# Designing a minibinder against a TusA family sulfurtransferase

The target was a sulfurtransferase TusA family protein from *Methermicoccus shengliensis*.

Target sequence: MEFDLELDLGGAACPVPTLKTKVALLQMGRGEVLRVRVTNPRSAETIPRELKEEGELVGWYAEEGSYYIYLRRR

Starting binder sequence: GKKKIKITLEVDGKEIEIDIEVDEDPTEKQLEEAFEEIAKKYEEATSSNTIEDIDKLVDAFVELFEKVSNISEDILESVVSFLLKLLDKLMNR

Folding the sequences together gives this model.
Amino acid sequence: MEFDLELDLGGAACPVPTLKTKVALLQMGRGEVLRVRVTNPRSAETIPRELKEEGELVGWYAEEGSYYIYLRRR
Amino acid sequence: GKKKIKITLEVDGKEIEIDIEVDEDPTEKQLEEAFEEIAKKYEEATSSNTIEDIDKLVDAFVELFEKVSNISEDILESVVSFLLKLLDKLMNR
């Protein structure tokens, strides 16, 4: 899946992934896609839930201990 | 007991030190008030909300989280939700 901006938050613990993802989404234009990499499975669940007003979850996958979350700026 | 915490806020290329005082086992209310103090100092220091300055404000919030101990999971979730709303308020003023 293609993306316009990438944010690598591997190794980051709460609340860093959610807060940093919010800042990234706010700098993006509507319809642009952010890919976020996290290594904490809780962050992979929390980020799309907490930021559903700023971004739509359009896809995700897990690979080798990482979670890649794709959010489209609303 | 009370704990004194120094937070470094970077805005417009300048560093501001903020002195925060909380209990060693802070309540949700105490944490919310501390984050509001940081946000107030941020607002006093800048008339613009560049993404770089907002990112630095978030760094200051993270610094406070790192220096406060004994935050229960329930309080942490509530405070994060509070911070997300606080950021919305700053961006929409």

Every structure and binding outcome here is a prediction drawn from a modeled interface, not a measurement.

## The charged contacts of helices 2 and 3

The first trial, D88Y in binder helix 3, was predicted to be strongly deleterious. Asp88 had formed a salt bridge with the target's Lys22 while lying near the like charge of its Glu54. Tyrosine removed both charge interactions and added a bulky ring. The model could not place this variant reliably, so the cause was uncertain. The starting design remained the parent sequence, the best design so far and the base for the next change.

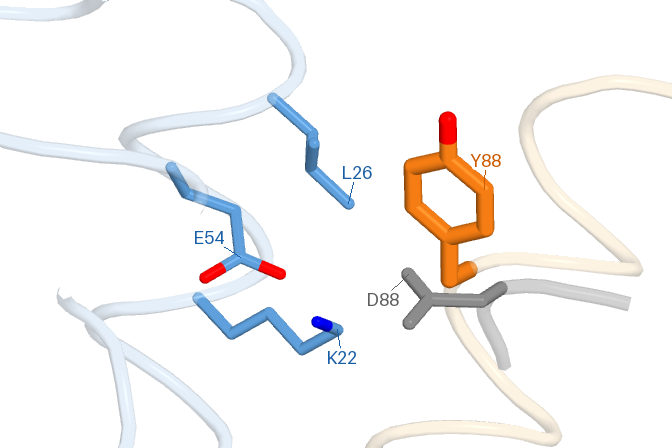
D88Y, with the old side chain in gray, the new one in orange, and the target's Lys22, Leu26 and Glu54 in blue. Each close-up shows one of several predicted models, with close polar atoms joined by dashes; the text goes by what most predictions agree on, which may be fewer bonds.

D59E, in helix 2, was predicted to be neutral. Asp59 had made a salt bridge with the target's Lys20, which the longer glutamate only grazed. Elsewhere, binder Val58 lost contact with that lysine, while binder Phe65 reached the target's Cys14 and binder Glu77 paired with the target's Arg49. Gains and losses may have canceled, and the change was not kept.

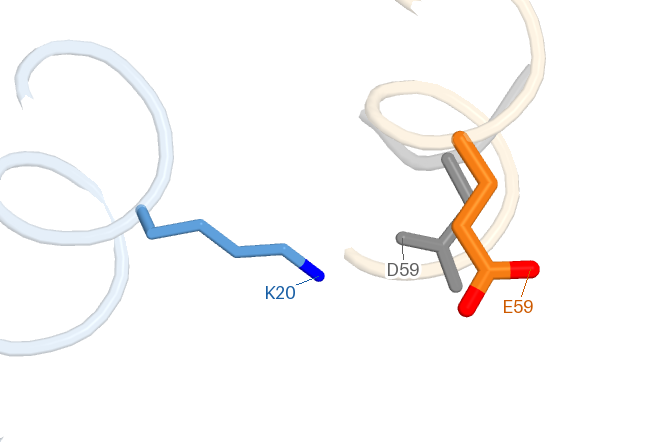
D59E beside the target's Lys20.

Combining I51Y in helix 2 with E77Q and D88E in helix 3 gave a poorer predicted binder. Tyr51 lost the isoleucine's contact with the target's Gln27, and uncharged Gln77 gave up a salt bridge with the target's Arg42. Glu88 still paired with the target's Lys22, but the bridge from binder Asp55 to the target's Lys20 disappeared. The lost contacts plausibly added up, though no single change could be blamed, and all three were dropped.

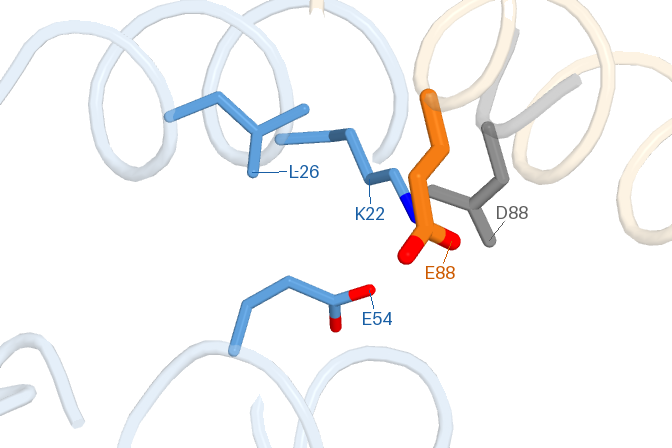
D88E with the target's Lys22, Leu26 and Glu54.

## The target's Cys14–Pro15 loop and the binder helices around it

The next trial made I54L in helix 2 and L76E and V80M in helix 3, and the set was predicted to be beneficial. Val80 had scarcely reached the target's Cys14 and Pro15. The longer, flexible methionine lay against both and extended to the target's Thr18, Thr46 and Glu50. Glu76 touched the target's Cys14 as leucine had, while Leu54 made less contact with the target's Val23 than isoleucine had. Better filling of the space around position 80 was a likely explanation, although this trial did not isolate it. All three changes entered the parent sequence.

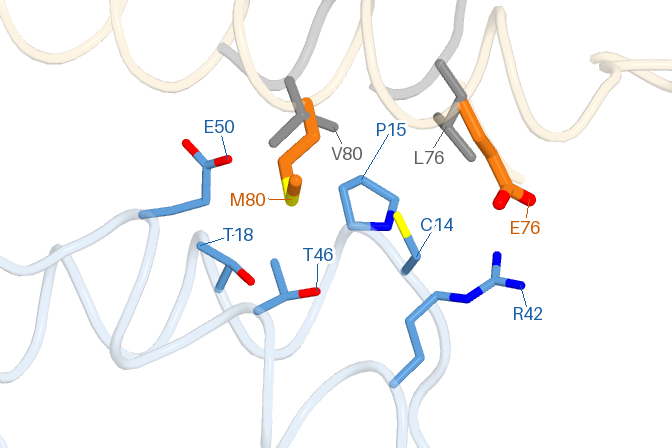
V80M and L76E with the target's Cys14, Pro15, Thr18, Arg42, Thr46 and Glu50.

With Y42F, in helix 1, the design was less likely to bind, by the model. Neither residue made lasting contact with the target, so the interface contacts did not explain the result. The tyrosine hydroxyl may have mattered within the binder's own fold, and Tyr42 stayed.

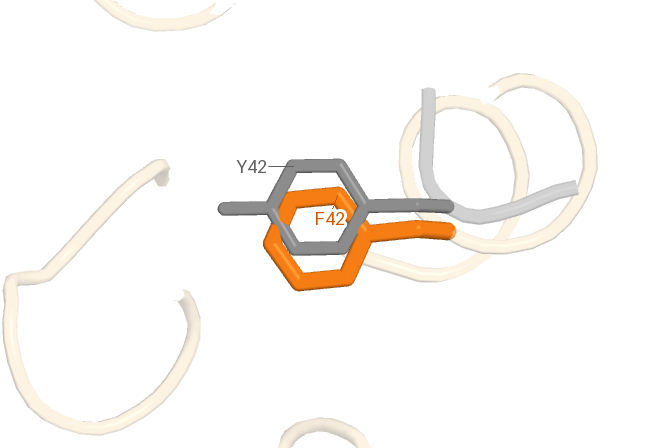
Y42F in the binder, with no target residue near enough to be drawn.

M80S, in helix 3, was predicted to be deleterious. Where methionine had spanned the target surface from Cys14 and Pro15 to Thr46 and Glu50, the small serine only brushed Pro15. As a single change, it suggested that this position needed a side chain long enough to reach the target. The parent sequence kept Met80.

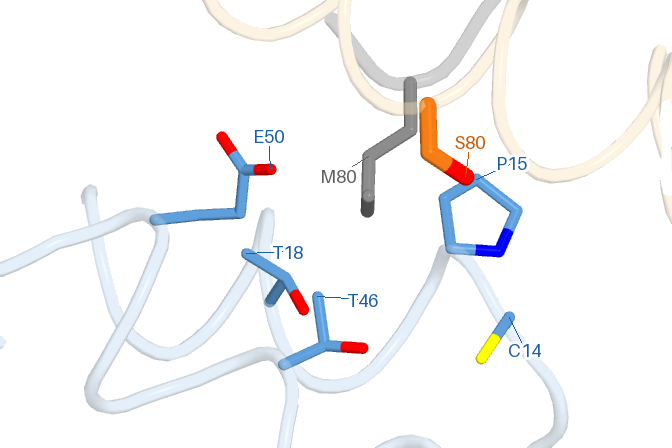
M80S with the target's Cys14, Pro15, Thr18, Thr46 and Glu50.

E73A, also in helix 3, left predicted binding about the same. Glu73 had formed a salt bridge with the target's Arg42, and alanine made no consistent contact. The bridge apparently added little, as is common when charged groups can interact with water instead. The change was not carried forward.

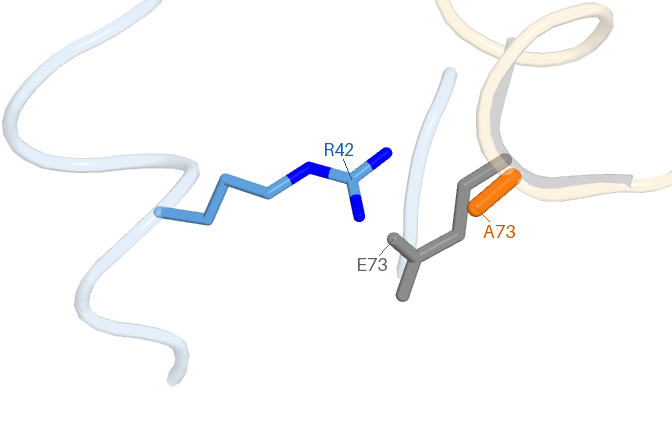
E73A beside the target's Arg42.

## The target's Lys20–Gln27 face and its Glu50 flank

Three changes in helix 2, I51H, D55W and V58W, together made the design far less likely to bind, by the model. In the parent sequence, Ile51 had rested on the target's Leu26 and Gln27, Asp55 had paired with its Lys20, and Val58 had fitted against its Leu19 and Lys20. The variant had no dependable modeled arrangement on the target. Two tryptophans a helical turn apart may have been too bulky for this face, but the effects could not be separated. None of the changes was kept.

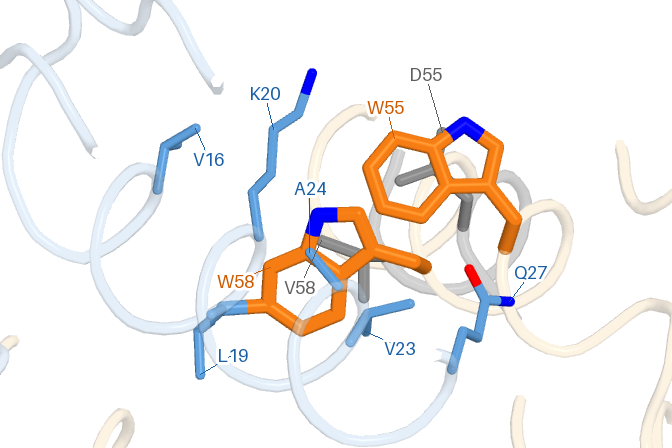
V58W and D55W with the target's Val16, Leu19, Lys20, Val23, Ala24 and Gln27.

The pair I51F and D55L, on the same helix, yielded a poorer predicted binder. Phe51 lay across the target's Val23, Ala24 and Gln27, and Leu55 exchanged the aspartate's salt bridge for nonpolar contact with the target's Lys20 and Val23. Binder Leu54 and Leu87 also gained contacts. The added packing did not account for the outcome; the lost charge pair or an awkward fit of the ring might have outweighed it. Both changes were discarded.

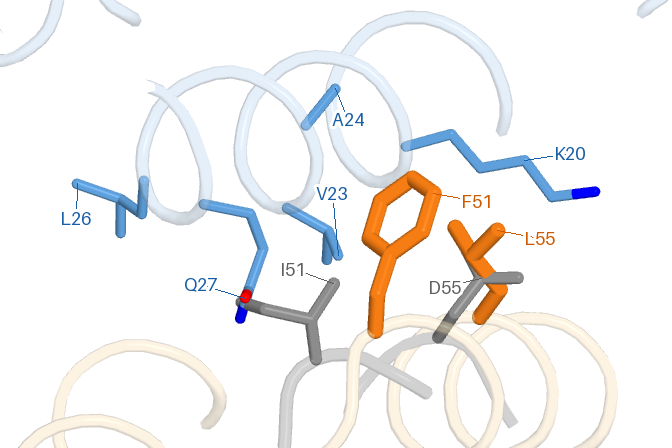
I51F and D55L with the target's Lys20, Val23, Ala24, Leu26 and Gln27.

S81R, in helix 3, produced a better predicted binder. Serine had hardly met the target's Glu50, whereas arginine lay along it and formed a salt bridge. The new positive charge also sat near the target's Arg49, and binder Leu84 lost its contact with the target's Glu50, but the new pairing appeared to be worth those costs. Arg81 joined the parent sequence.

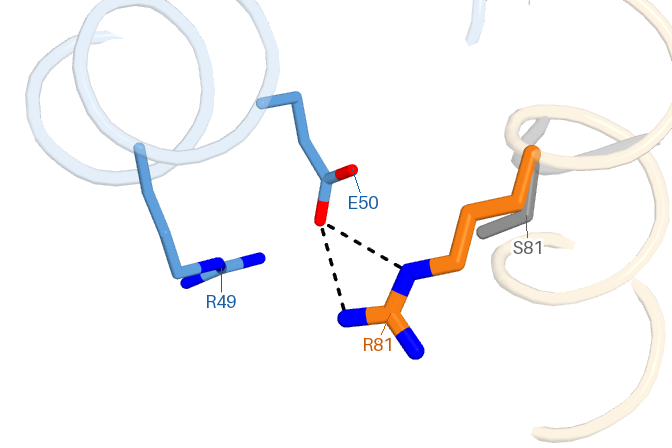
S81R with the target's Arg49 and Glu50.

A trial of I51L and D59Y in helix 2 with E76V in helix 3 was predicted to be deleterious. Leu51 preserved the contacts with the target's Leu26 and Gln27. Tyr59 leaned on the target's Lys20 but could not replace the aspartate's salt bridge. Glu76, which in this parent sequence paired with the target's Arg42, became a valine touching the target's Cys14, and binder Met80 lost its contact with that cysteine. Losing two charge pairs was a plausible cause, though the changes were not tested apart. The parent sequence stood.

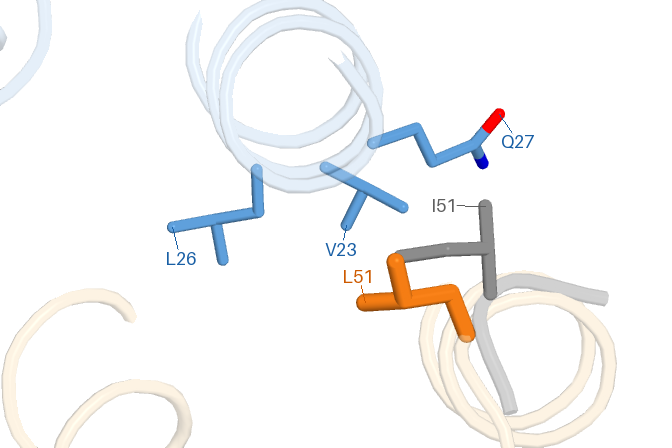
I51L with the target's Val23, Leu26 and Gln27.

After D55M and V62G, both in helix 2, the design was more likely to bind, by the model. Met55 gave up the salt bridge with the target's Lys20 and instead covered that residue and its neighbors Val23 and Ala24. Gly62 retained little of the valine's contact with the target's Val16. Meanwhile, binder Leu54, Val58 and Leu83 gained contacts with the target's Val23, Val16 and Pro15, respectively, and binder Ile51 came away from the target's Leu26.

A flexible side chain at position 55 and less bulk at 62 may have let the helix settle more snugly. Neither change could take the credit alone, particularly as another nonpolar residue at 55, leucine, had been part of an unfavorable pair. Both were carried forward.

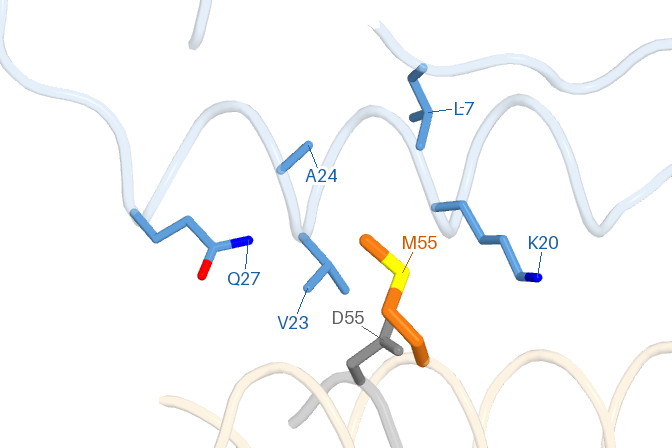
D55M with the target's Leu7, Lys20, Val23, Ala24 and Gln27.

## The nonpolar center and its rim

L84W, in helix 3, was predicted to be deleterious. In this parent sequence, Leu84 sat among the target's Thr18, Leu19, Lys22 and Glu50. Tryptophan reached the target's Leu51 but left its Leu19. Along the helix, binder Glu73 and Glu77 lost their salt bridges with the target's Arg42 and Arg49, and binder Met80 lost the target's Thr46 while gaining its Leu19. The large ring may have shifted helix 3, and Leu84 was retained.

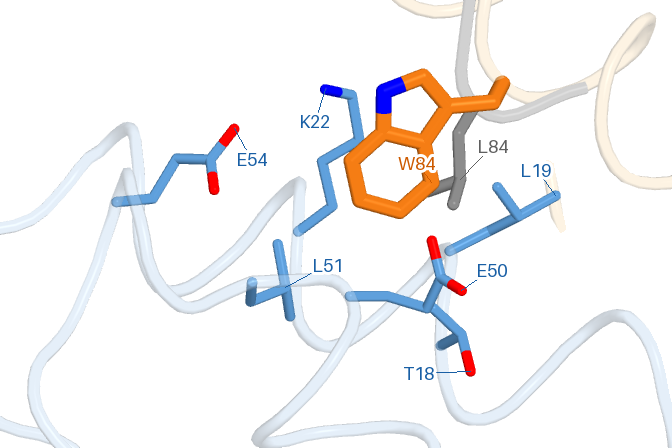
L84W with the target's Thr18, Leu19, Lys22, Glu50, Leu51 and Glu54.

The helix 2 change I51K came out neutral in the prediction. Lysine rested against the target's Gln27 just as isoleucine had. Its hydrocarbon stem could presumably supply that contact while the charged tip stayed in water. The parent sequence kept Ile51.

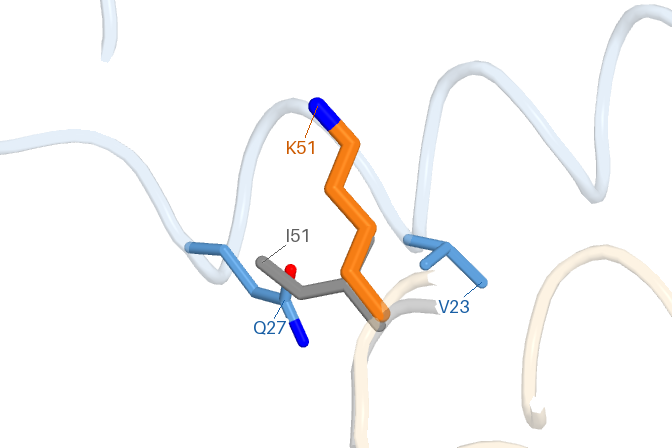
I51K with the target's Val23 and Gln27.

L84F, in helix 3, made for a poorer predicted binder. Phenylalanine held all of the leucine's contacts and added the target's Leu51. However, binder Glu77 again lost its bridge to the target's Arg49, and binder Met80 came off the target's Thr46 and Glu50. Both aromatic replacements had thus cost neighboring residues their contacts, suggesting that leucine already filled the available room. The change was dropped.

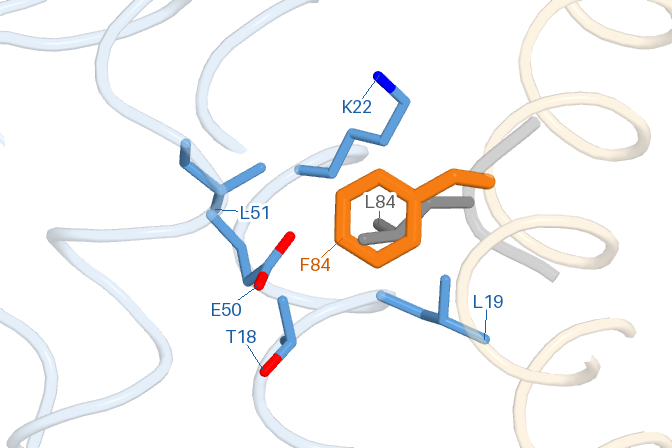
L84F with the target's Thr18, Leu19, Lys22, Glu50 and Leu51.

With F65L, in helix 2, the design was about as likely to bind as before, by the model. Phe65 had covered the target's Cys14 and Pro15, and leucine kept only the proline contact. Binder Arg81, Leu83 and Leu84 also lost some packing. The contacts did not show why this cost so little, though a nonpolar group against the proline may have been enough. Phe65 stayed in place.

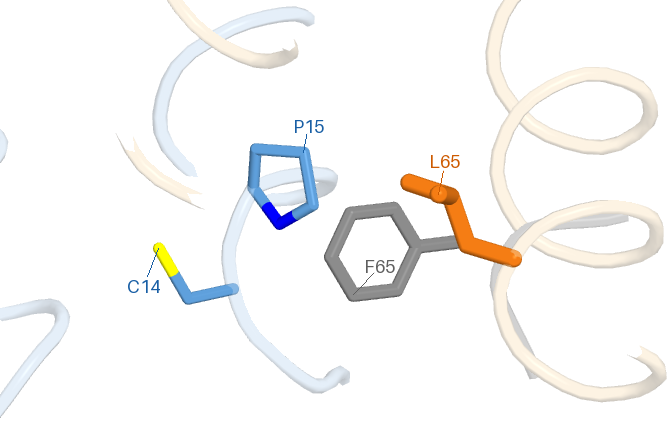
F65L with the target's Cys14 and Pro15.

M80E, in helix 3, was predicted to be neutral. Glutamate still lay against the target's Cys14 and Pro15 and formed a hydrogen bond with its Thr18, but no longer met its Thr46 or Glu50. Binder Glu73 and Glu77 lost their salt bridges, losses that the hydrogen bond may have helped offset. Taken with the valine and serine variants, this suggested that reach mattered more at position 80 than strictly nonpolar character. Met80 was kept.

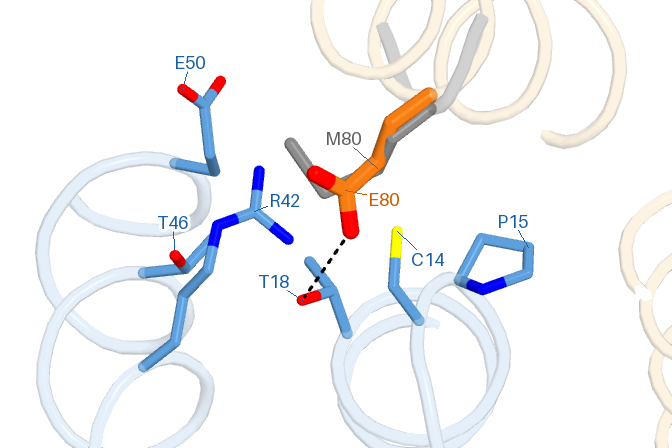
M80E with the target's Cys14, Pro15, Thr18, Arg42, Thr46 and Glu50.

## The interface as a whole

The best design carried I54L, D55M, V62G, L76E, V80M and S81R. It was a far better predicted binder than the starting design, and its interface was modeled with confidence.

Final binder sequence: GKKKIKITLEVDGKEIEIDIEVDEDPTEKQLEEAFEEIAKKYEEATSSNTIEDLMKLVDAFGELFEKVSNISEDIEESVMRFLLKLLDKLMNR

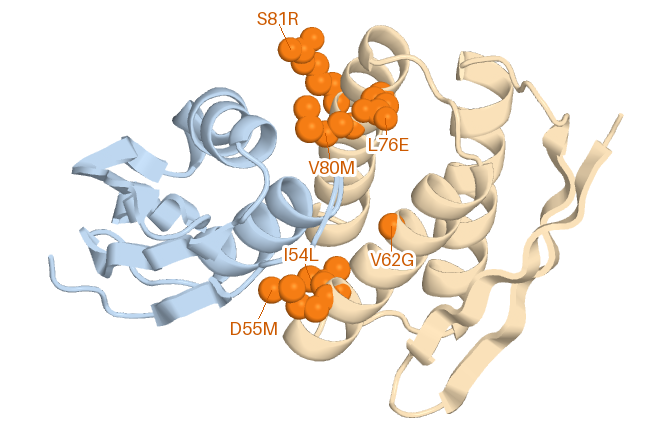
The final complex, with the target in pale blue, the binder in pale orange, and side chains that differ from the start as orange spheres.

The predictions favored two binder helices presenting a largely nonpolar face to the target's stretch from Cys14 to Gln27. On helix 2, Leu54, Met55, Val58, Phe61 and Phe65 supplied much of that face, with Met55 favored in combination with Gly62. On helix 3, it came from Met80, Leu83, Leu84, Leu87 and Met91. The clearest preferences were for a long side chain at position 80, either methionine or glutamate, and for leucine over an aromatic ring at 84.

Around this center, the predictions favored complementary charges. Arginine at binder position 81, facing the target's Glu50, helped on its own. The best design also had acidic residues at 88, 59 and 76, opposite the target's Lys22, Lys20 and Arg42, and at 77, opposite its Arg49, although the individual worth of those bridges was less certain. Lysine at 51, glutamate at 59, leucine at 65 and alanine at 73 were each tolerated.

The changes to avoid, by the model, were serine at 80, tryptophan or phenylalanine at 84, tyrosine at 88, and removal of the binder's Tyr42 hydroxyl. Rings at 51, 55, 58 and 59 appeared only in unfavorable combinations, so they were suspect without being individually ruled out. Overall, the predictions favored side chains that reached unused target surface while leaving the rest of the interface largely in place.